# Redesigning a minibinder against a Lacibacter lipocalin-like protein

The target is a lipocalin-like protein from Lacibacter.

Target sequence: MKKLTQLKSHLLFAVLFSVTIASCKKDTTQTAKNIQGLWVGTIGNSSSSGVPYSLAIKSDGKITFEGYAGNVYHFGVGTWTLSANTFTANVTTMYGISSNVGVQQRLTATFNPSNGTLTNGTYVNVNPANDNGTFAVTKVY

Starting binder sequence: MKIKLTEEQAYALAEYIMENPSFTQAQRRELLRAAYELSKGIDVEVSEETEKTIKEFLEELEK

Backbone model:
Amino acid sequence: MKKLTQLKSHLLFAVLFSVTIASCKKDTTQTAKNIQGLWVGTIGNSSSSGVPYSLAIKSDGKITFEGYAGNVYHFGVGTWTLSANTFTANVTTMYGISSNVGVQQRLTATFNPSNGTLTNGTYVNVNPANDNGTFAVTKVY
Amino acid sequence: MKIKLTEEQAYALAEYIMENPSFTQAQRRELLRAAYELSKGIDVEVSEETEKTIKEFLEELEK
């Protein structure tokens, strides 16, 4: 029977793959950066700018934010998705200035996995649609 | 109110509050602030209705 010949052929392929993997796979591209982590920066609109803002992007599709609108601490929670390079999140304020509690916002930004950045951050208020603006954050860890 | 919520319980409560159309805006604000404060170990003074809502929610989660 011809099983020995077939085994030799498989062993040769395995050796070639091992050498190639060792040489090439150490090589050129870094692992793509992960969007998950703590992002810190600012948020604002036409009436206010430079408001401290942070996002904690978590592995289970959950997100939290912190901010200091009107110099009052705010905290909120929600969900996020990444589709291609588009980051989207839907968040609700749980704590803050009374009129802001329960406000829902949609966040969007462009994620670049090669350098781990979020750019073109925007937000809109949803229900009520009474505010919109921008955010700029940098990953801290 | 002296119940401590985990962060997961507080986030689930927040989702429940926002998805339930029977709550008034004032009820939502009180419930959301309570969910946050209880998750930080802060004792919270809330209405009897808010306390009942939170306790019933927690009982339902245990099922």

All structures and binding outcomes described here are computed predictions, not measurements.

## 1. R29->K and Y36->N

Here's what R29->K and Y36->N together do to this binder: they sharply lower its predicted affinity. Both sit on helix 2, where R29 hydrogen-bonds to the backbone of target S98 and leans on V101, while Y36 lies against target F75, M94 and Y95. The mutant cannot be placed reliably on the target. Asparagine is probably too small and polar to replace the ring, though the lysine may share the blame. The starting sequence remains the working design.

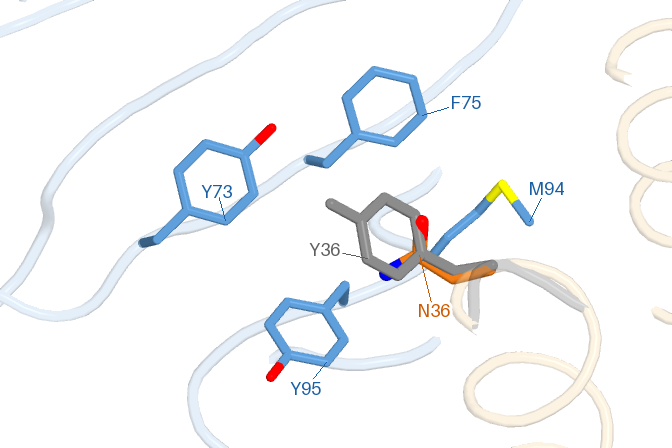
Y36->N laid onto the working design's pose, with the old side chain in gray, the new one in orange and target Y73, F75, M94 and Y95 in blue. These views use one predicted model apiece and draw its polar contacts as dashes; only those that persist from model to model count as bonds in the text.

## 2. R33->Q

The R33->Q change is roughly neutral for predicted binding. On helix 2, R33 rests against target Y95 and hydrogen-bonds to the backbone of G96. The mutant docks differently, with its glutamine against target K62 and V77 and hydrogen-bonded to the backbones of I63 and G78. With the whole pose altered, this says little about glutamine in the original site. The working design keeps R33.

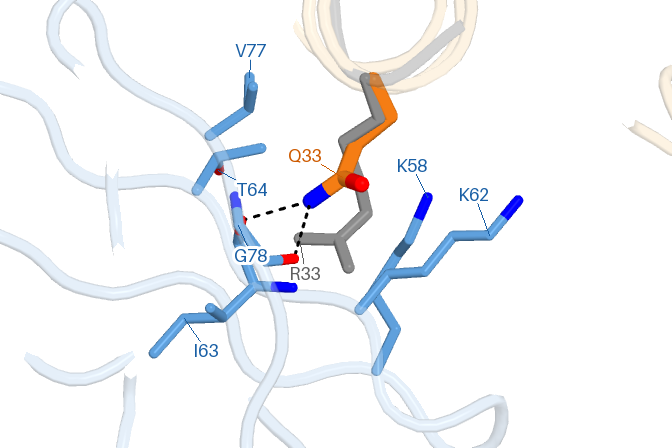
R33->Q with the old binder laid onto the new pose, near target K62, I63, V77 and G78.

## 3. M18->H

In the M18->H mutant, the binder's hold on the target is predicted to be weaker. M18 reaches from helix 1 to target T92 and Q104, and with histidine there no dependable pose emerges. A flexible methionine can presumably settle against these side chains in a way that a rigid, more polar ring cannot. M18 stays.

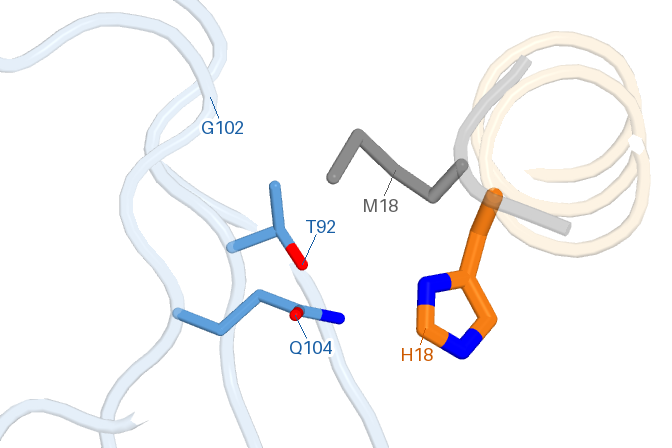
M18->H laid onto the working design's pose, beside target T92, G102 and Q104.

## 4. R29->Y

Here's what R29->Y does: it lowers the computed affinity. The change removes the arginine that lies along target V101 and bonds to the backbone of S98, and the mutant's placement is uncertain. Tyrosine could in principle cover a valine, so the missing ingredient may be arginine's long, flexible reach to the backbone. The change is dropped.

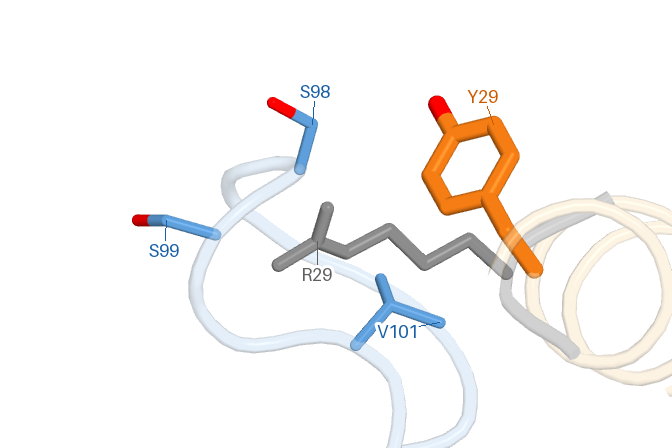
R29->Y with target S98, S99 and V101.

## 5. L32->M and E37->H

The L32->M and E37->H changes together hurt predicted binding. In the working design, these helix 2 residues meet neighboring parts of the target, L32 touching M94 and V101, and E37 touching Y95. The mutant gives no trustworthy pose from which to read new contacts. Methionine keeps the hydrophobicity but alters the shape, histidine removes a negative charge, and either could be responsible. Neither is kept.

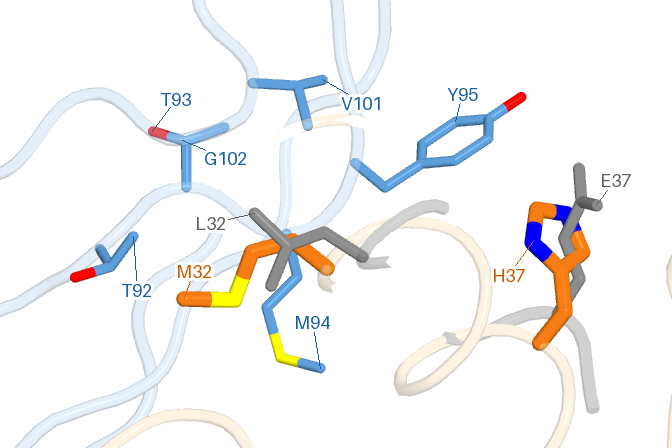
L32->M and E37->H with target M94, Y95 and V101.

## 6. L32->F

In the L32->F mutant, the modelled hold on the target is weaker. Leucine fits against target M94 and V101, whereas phenylalanine leaves the binder without a well-defined position. Both side chains are hydrophobic, so the likely difficulty is fitting a larger, flat ring into the same space. The working design retains L32.

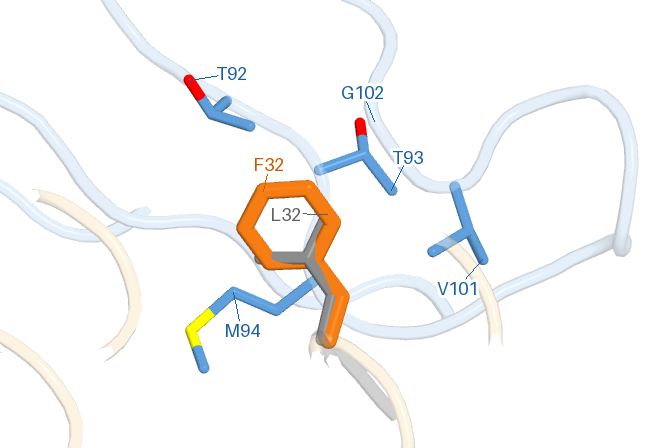
L32->F laid onto the working design's pose, near target T93, M94 and V101.

## 7. Y11->N and R29->S

Making Y11->N and R29->S together lowers the predicted affinity. Y11, on helix 1, covers target strand residues T64, F75 and V77, while R29 reaches target S98 and V101. Both replacements are short and polar, and the complex is no longer predicted with confidence. Lost packing at either site is plausible, but the two effects cannot be separated. Both changes are discarded.

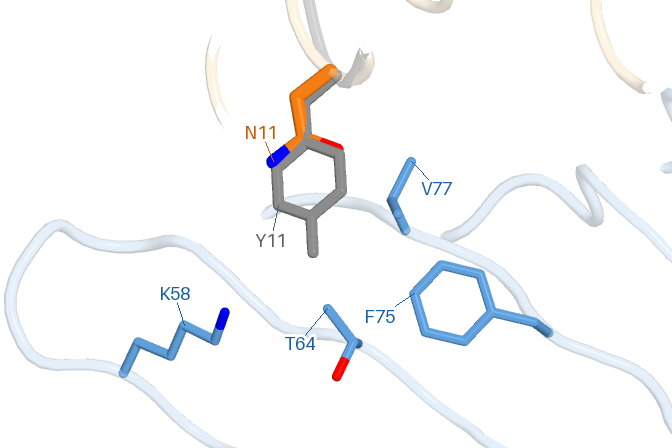
Y11->N laid onto the working design's pose, with target K58, T64, F75 and V77.

## 8. L32->I

The L32->I change is predicted to hurt binding. Isoleucine matches leucine in size and is similarly greasy, yet the packing against target M94 and V101 gives way to an uncertain pose. The branch has moved one carbon closer to the helix backbone, which suggests that this site is sensitive to shape as well as volume. Leucine stays.

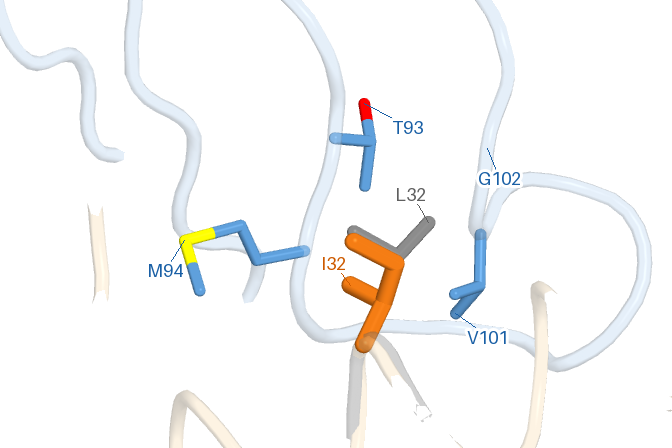
L32->I laid onto the working design's pose, beside target T93, M94, V101 and G102.

## 9. Y36->R

In the Y36->R mutant, the predicted hold on the target is much weaker. The tyrosine sits among target F75, M94 and Y95, an environment of rings and sulfur that suits an aromatic partner. Arginine can stack on rings too, but here it yields no convincing pose, perhaps because its charge is costly to bury. This time position 36 alone accounts for a large loss, and the working design keeps Y36.

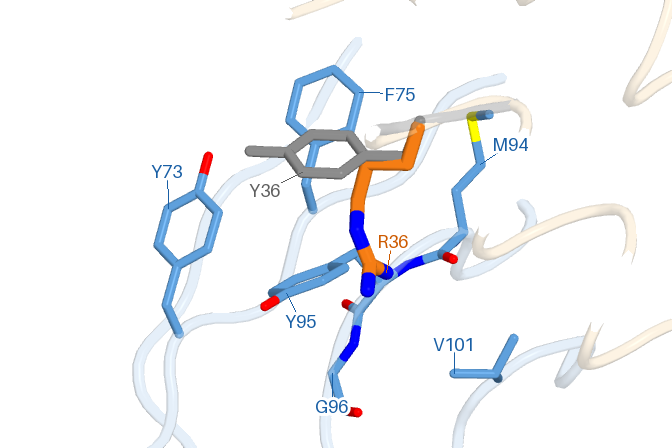
Y36->R laid onto the working design's pose, among target Y73, F75, M94 and Y95.

## 10. A14->E and L32->E

Here's what A14->E and L32->E do as a pair: they greatly lower the expected affinity. A14 on helix 1 and L32 on helix 2 converge on target M94, with L32 also meeting target V101. The mutant has no reliable docking arrangement. Two carboxylates around a methionine would probably shed water without compensation and might repel each other, although their separate costs are unknown. Neither is carried forward.

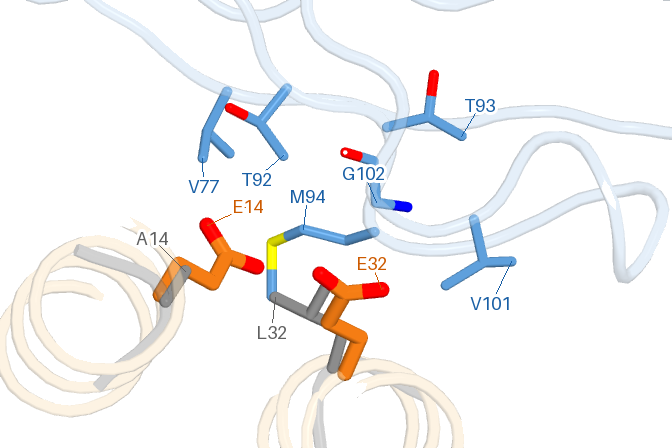
A14->E and L32->E laid onto the working design's pose, near target V77, T92, M94 and V101.

## 11. Y36->W

The Y36->W change hurts computed binding, though less than arginine does at this position. Tryptophan offers an aromatic face in place of the one that meets target F75, M94 and Y95, but the pose is too uncertain to show whether it uses it. Aromatic character may count for something here, with the double ring still a poorer fit than tyrosine. Y36 remains.

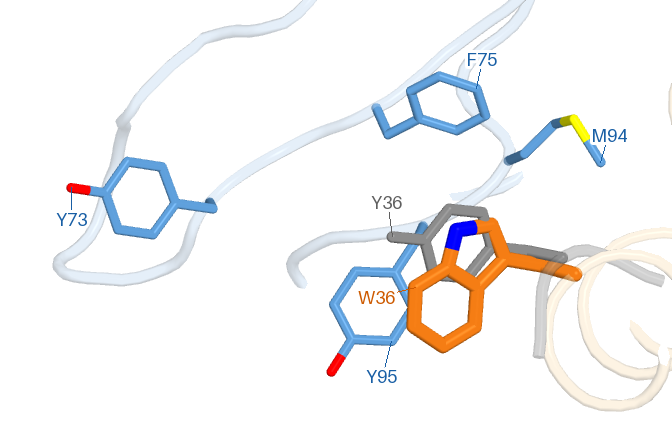
Y36->W with target Y73, F75, M94 and Y95.

## 12. R33->K

In the R33->K mutant, the predicted hold on the target is essentially unchanged. Lysine preserves the packing against target Y95, also touches V101, and makes a main-chain hydrogen bond to the backbone of M94. Arginine's bond to target G96 disappears, so it seems either dispensable or offset by the new contacts. With no clear gain, the working design keeps arginine.

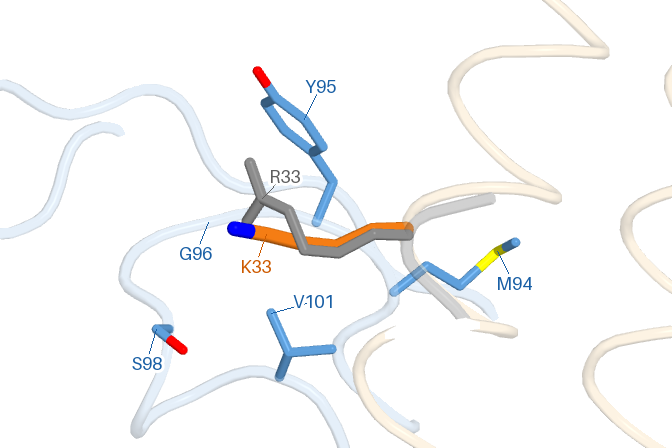
R33->K with target M94, Y95, G96 and V101.

## 13. Y11->F and K40->R

Making Y11->F and K40->R together raises the predicted affinity. Where Y11 contacts target T64, F75 and V77, F11 lies against target K62 and V77. On helix 2, K40 has no consistent partner, and R40 only grazes target F75. Losing the hydroxyl may let the ring settle more comfortably on the strands, but neither change is tested alone, so the credit belongs to the pair. Both enter the working design.

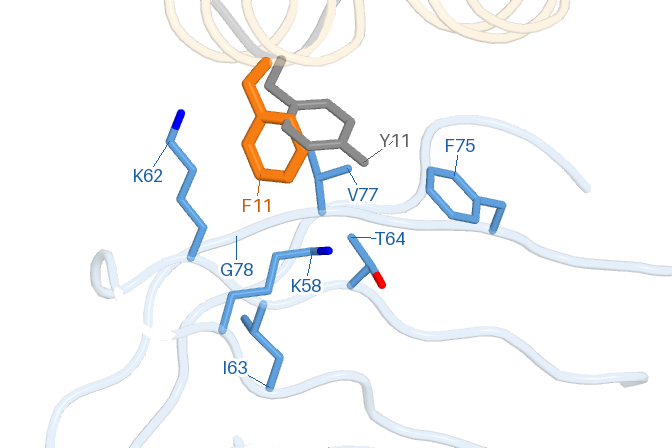
Y11->F with target K62, T64, F75 and V77.

## 14. L32->V

The L32->V change badly hurts predicted binding relative to the updated working design. Leucine's contact with target M94 and V101 is exchanged for a complex with no settled geometry. Valine branches next to the backbone, as isoleucine does, and is shorter as well, so it probably falls short of the target while also suiting the helix less. L32 is retained.

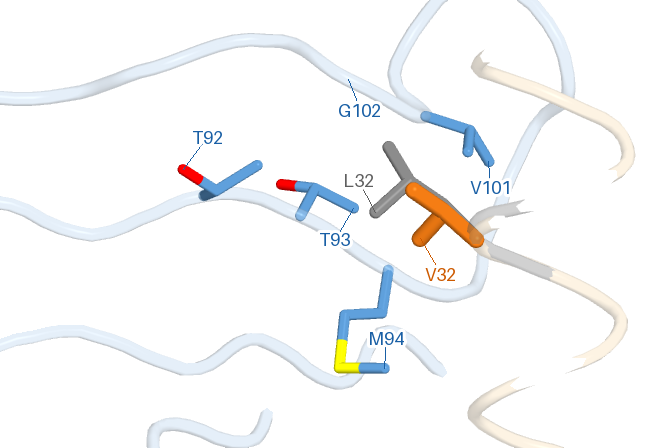
L32->V laid onto the working design's pose, near target T93, M94, V101 and G102.

## 15. A10->L

In the A10->L mutant, the binder's hold on the target is predicted to be much stronger. The alanine on helix 1 only brushes target M94, whereas leucine reaches F75, V77 and M94, apparently filling unused space over a hydrophobic patch.

The surrounding interface adjusts too. Binder E7 gains contact with target K58, and binder F11 with target I63. Meanwhile, binder R33 loses its hydrogen bond to target G96, and binder Y36 no longer rests on target M94. The added packing along helix 1 seems to outweigh these losses, and L10 joins the working design.

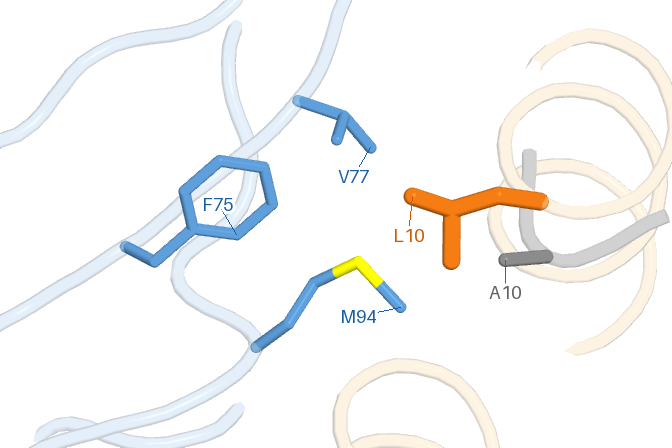
A10->L with target F75, V77 and M94.

## 16. E37->L

Here's what E37->L does to this binder: it raises the predicted affinity. In the current working design, this helix 2 glutamate makes only glancing contact with target Y95, while leucine packs against it. A nonpolar side chain is probably a better neighbor for that ring than a carboxylate. The change is kept.

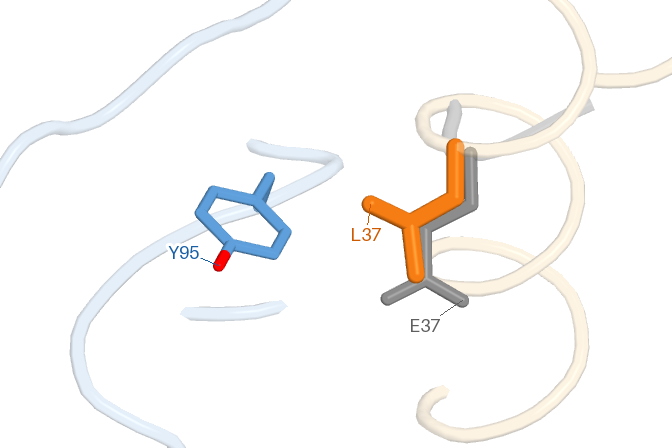
E37->L with target Y95.

## The best design and what the target favors

The best design carries A10->L, Y11->F, E37->L and K40->R. Its interface is confidently modelled, and its predicted binding is far better than that of the starting binder.

Final sequence: MKIKLTEEQLFALAEYIMENPSFTQAQRRELLRAAYLLSRGIDVEVSEETEKTIKEFLEELEK

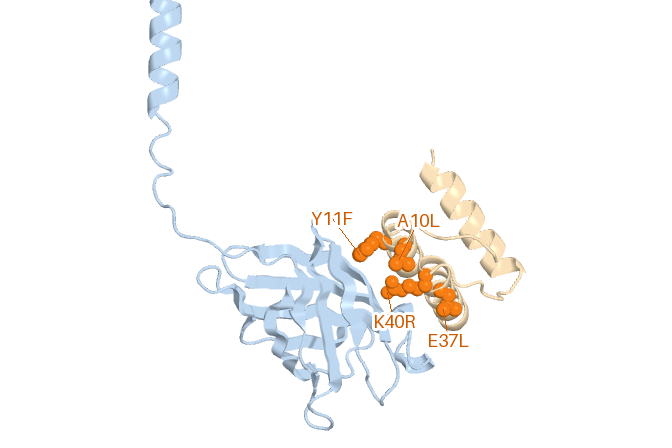
The whole final complex, with the target in pale blue, the binder in pale orange and the side chains that differ from the start as orange spheres.

The predictions favor close hydrophobic coverage of target F75, V77, M94, Y95 and V101 by two binder helices. On helix 1, leucine at position 10 brings the largest gain, spanning target F75, V77 and M94. Beside it, the F11 ring lies over target K62, I63, T64 and V77, and the small A14 meets target M94. Flexible M18, preferred to histidine, fits against target T92, G102 and Q104, while acidic E7 forms a salt bridge with target K58.

On helix 2, the predictions favor leucine specifically at position 32, against target M94 and V101. They also favor tyrosine at 36, against target F75 and Y95, and leucine over glutamate at 37, against target Y95. R29 supplies a hydrogen bond to the backbone of target S98, and every mutant that replaces it fares worse, though only tyrosine is tested alone. Position 33 is more forgiving: lysine is about as good as arginine, as is glutamine in a different pose. R40 has no demonstrated role of its own.

The predictions argue against reshaping L32 even with other hydrophobic residues, against charge or extra bulk at position 36, and, judging from paired changes, against short polar or acidic side chains facing the target's hydrophobic center.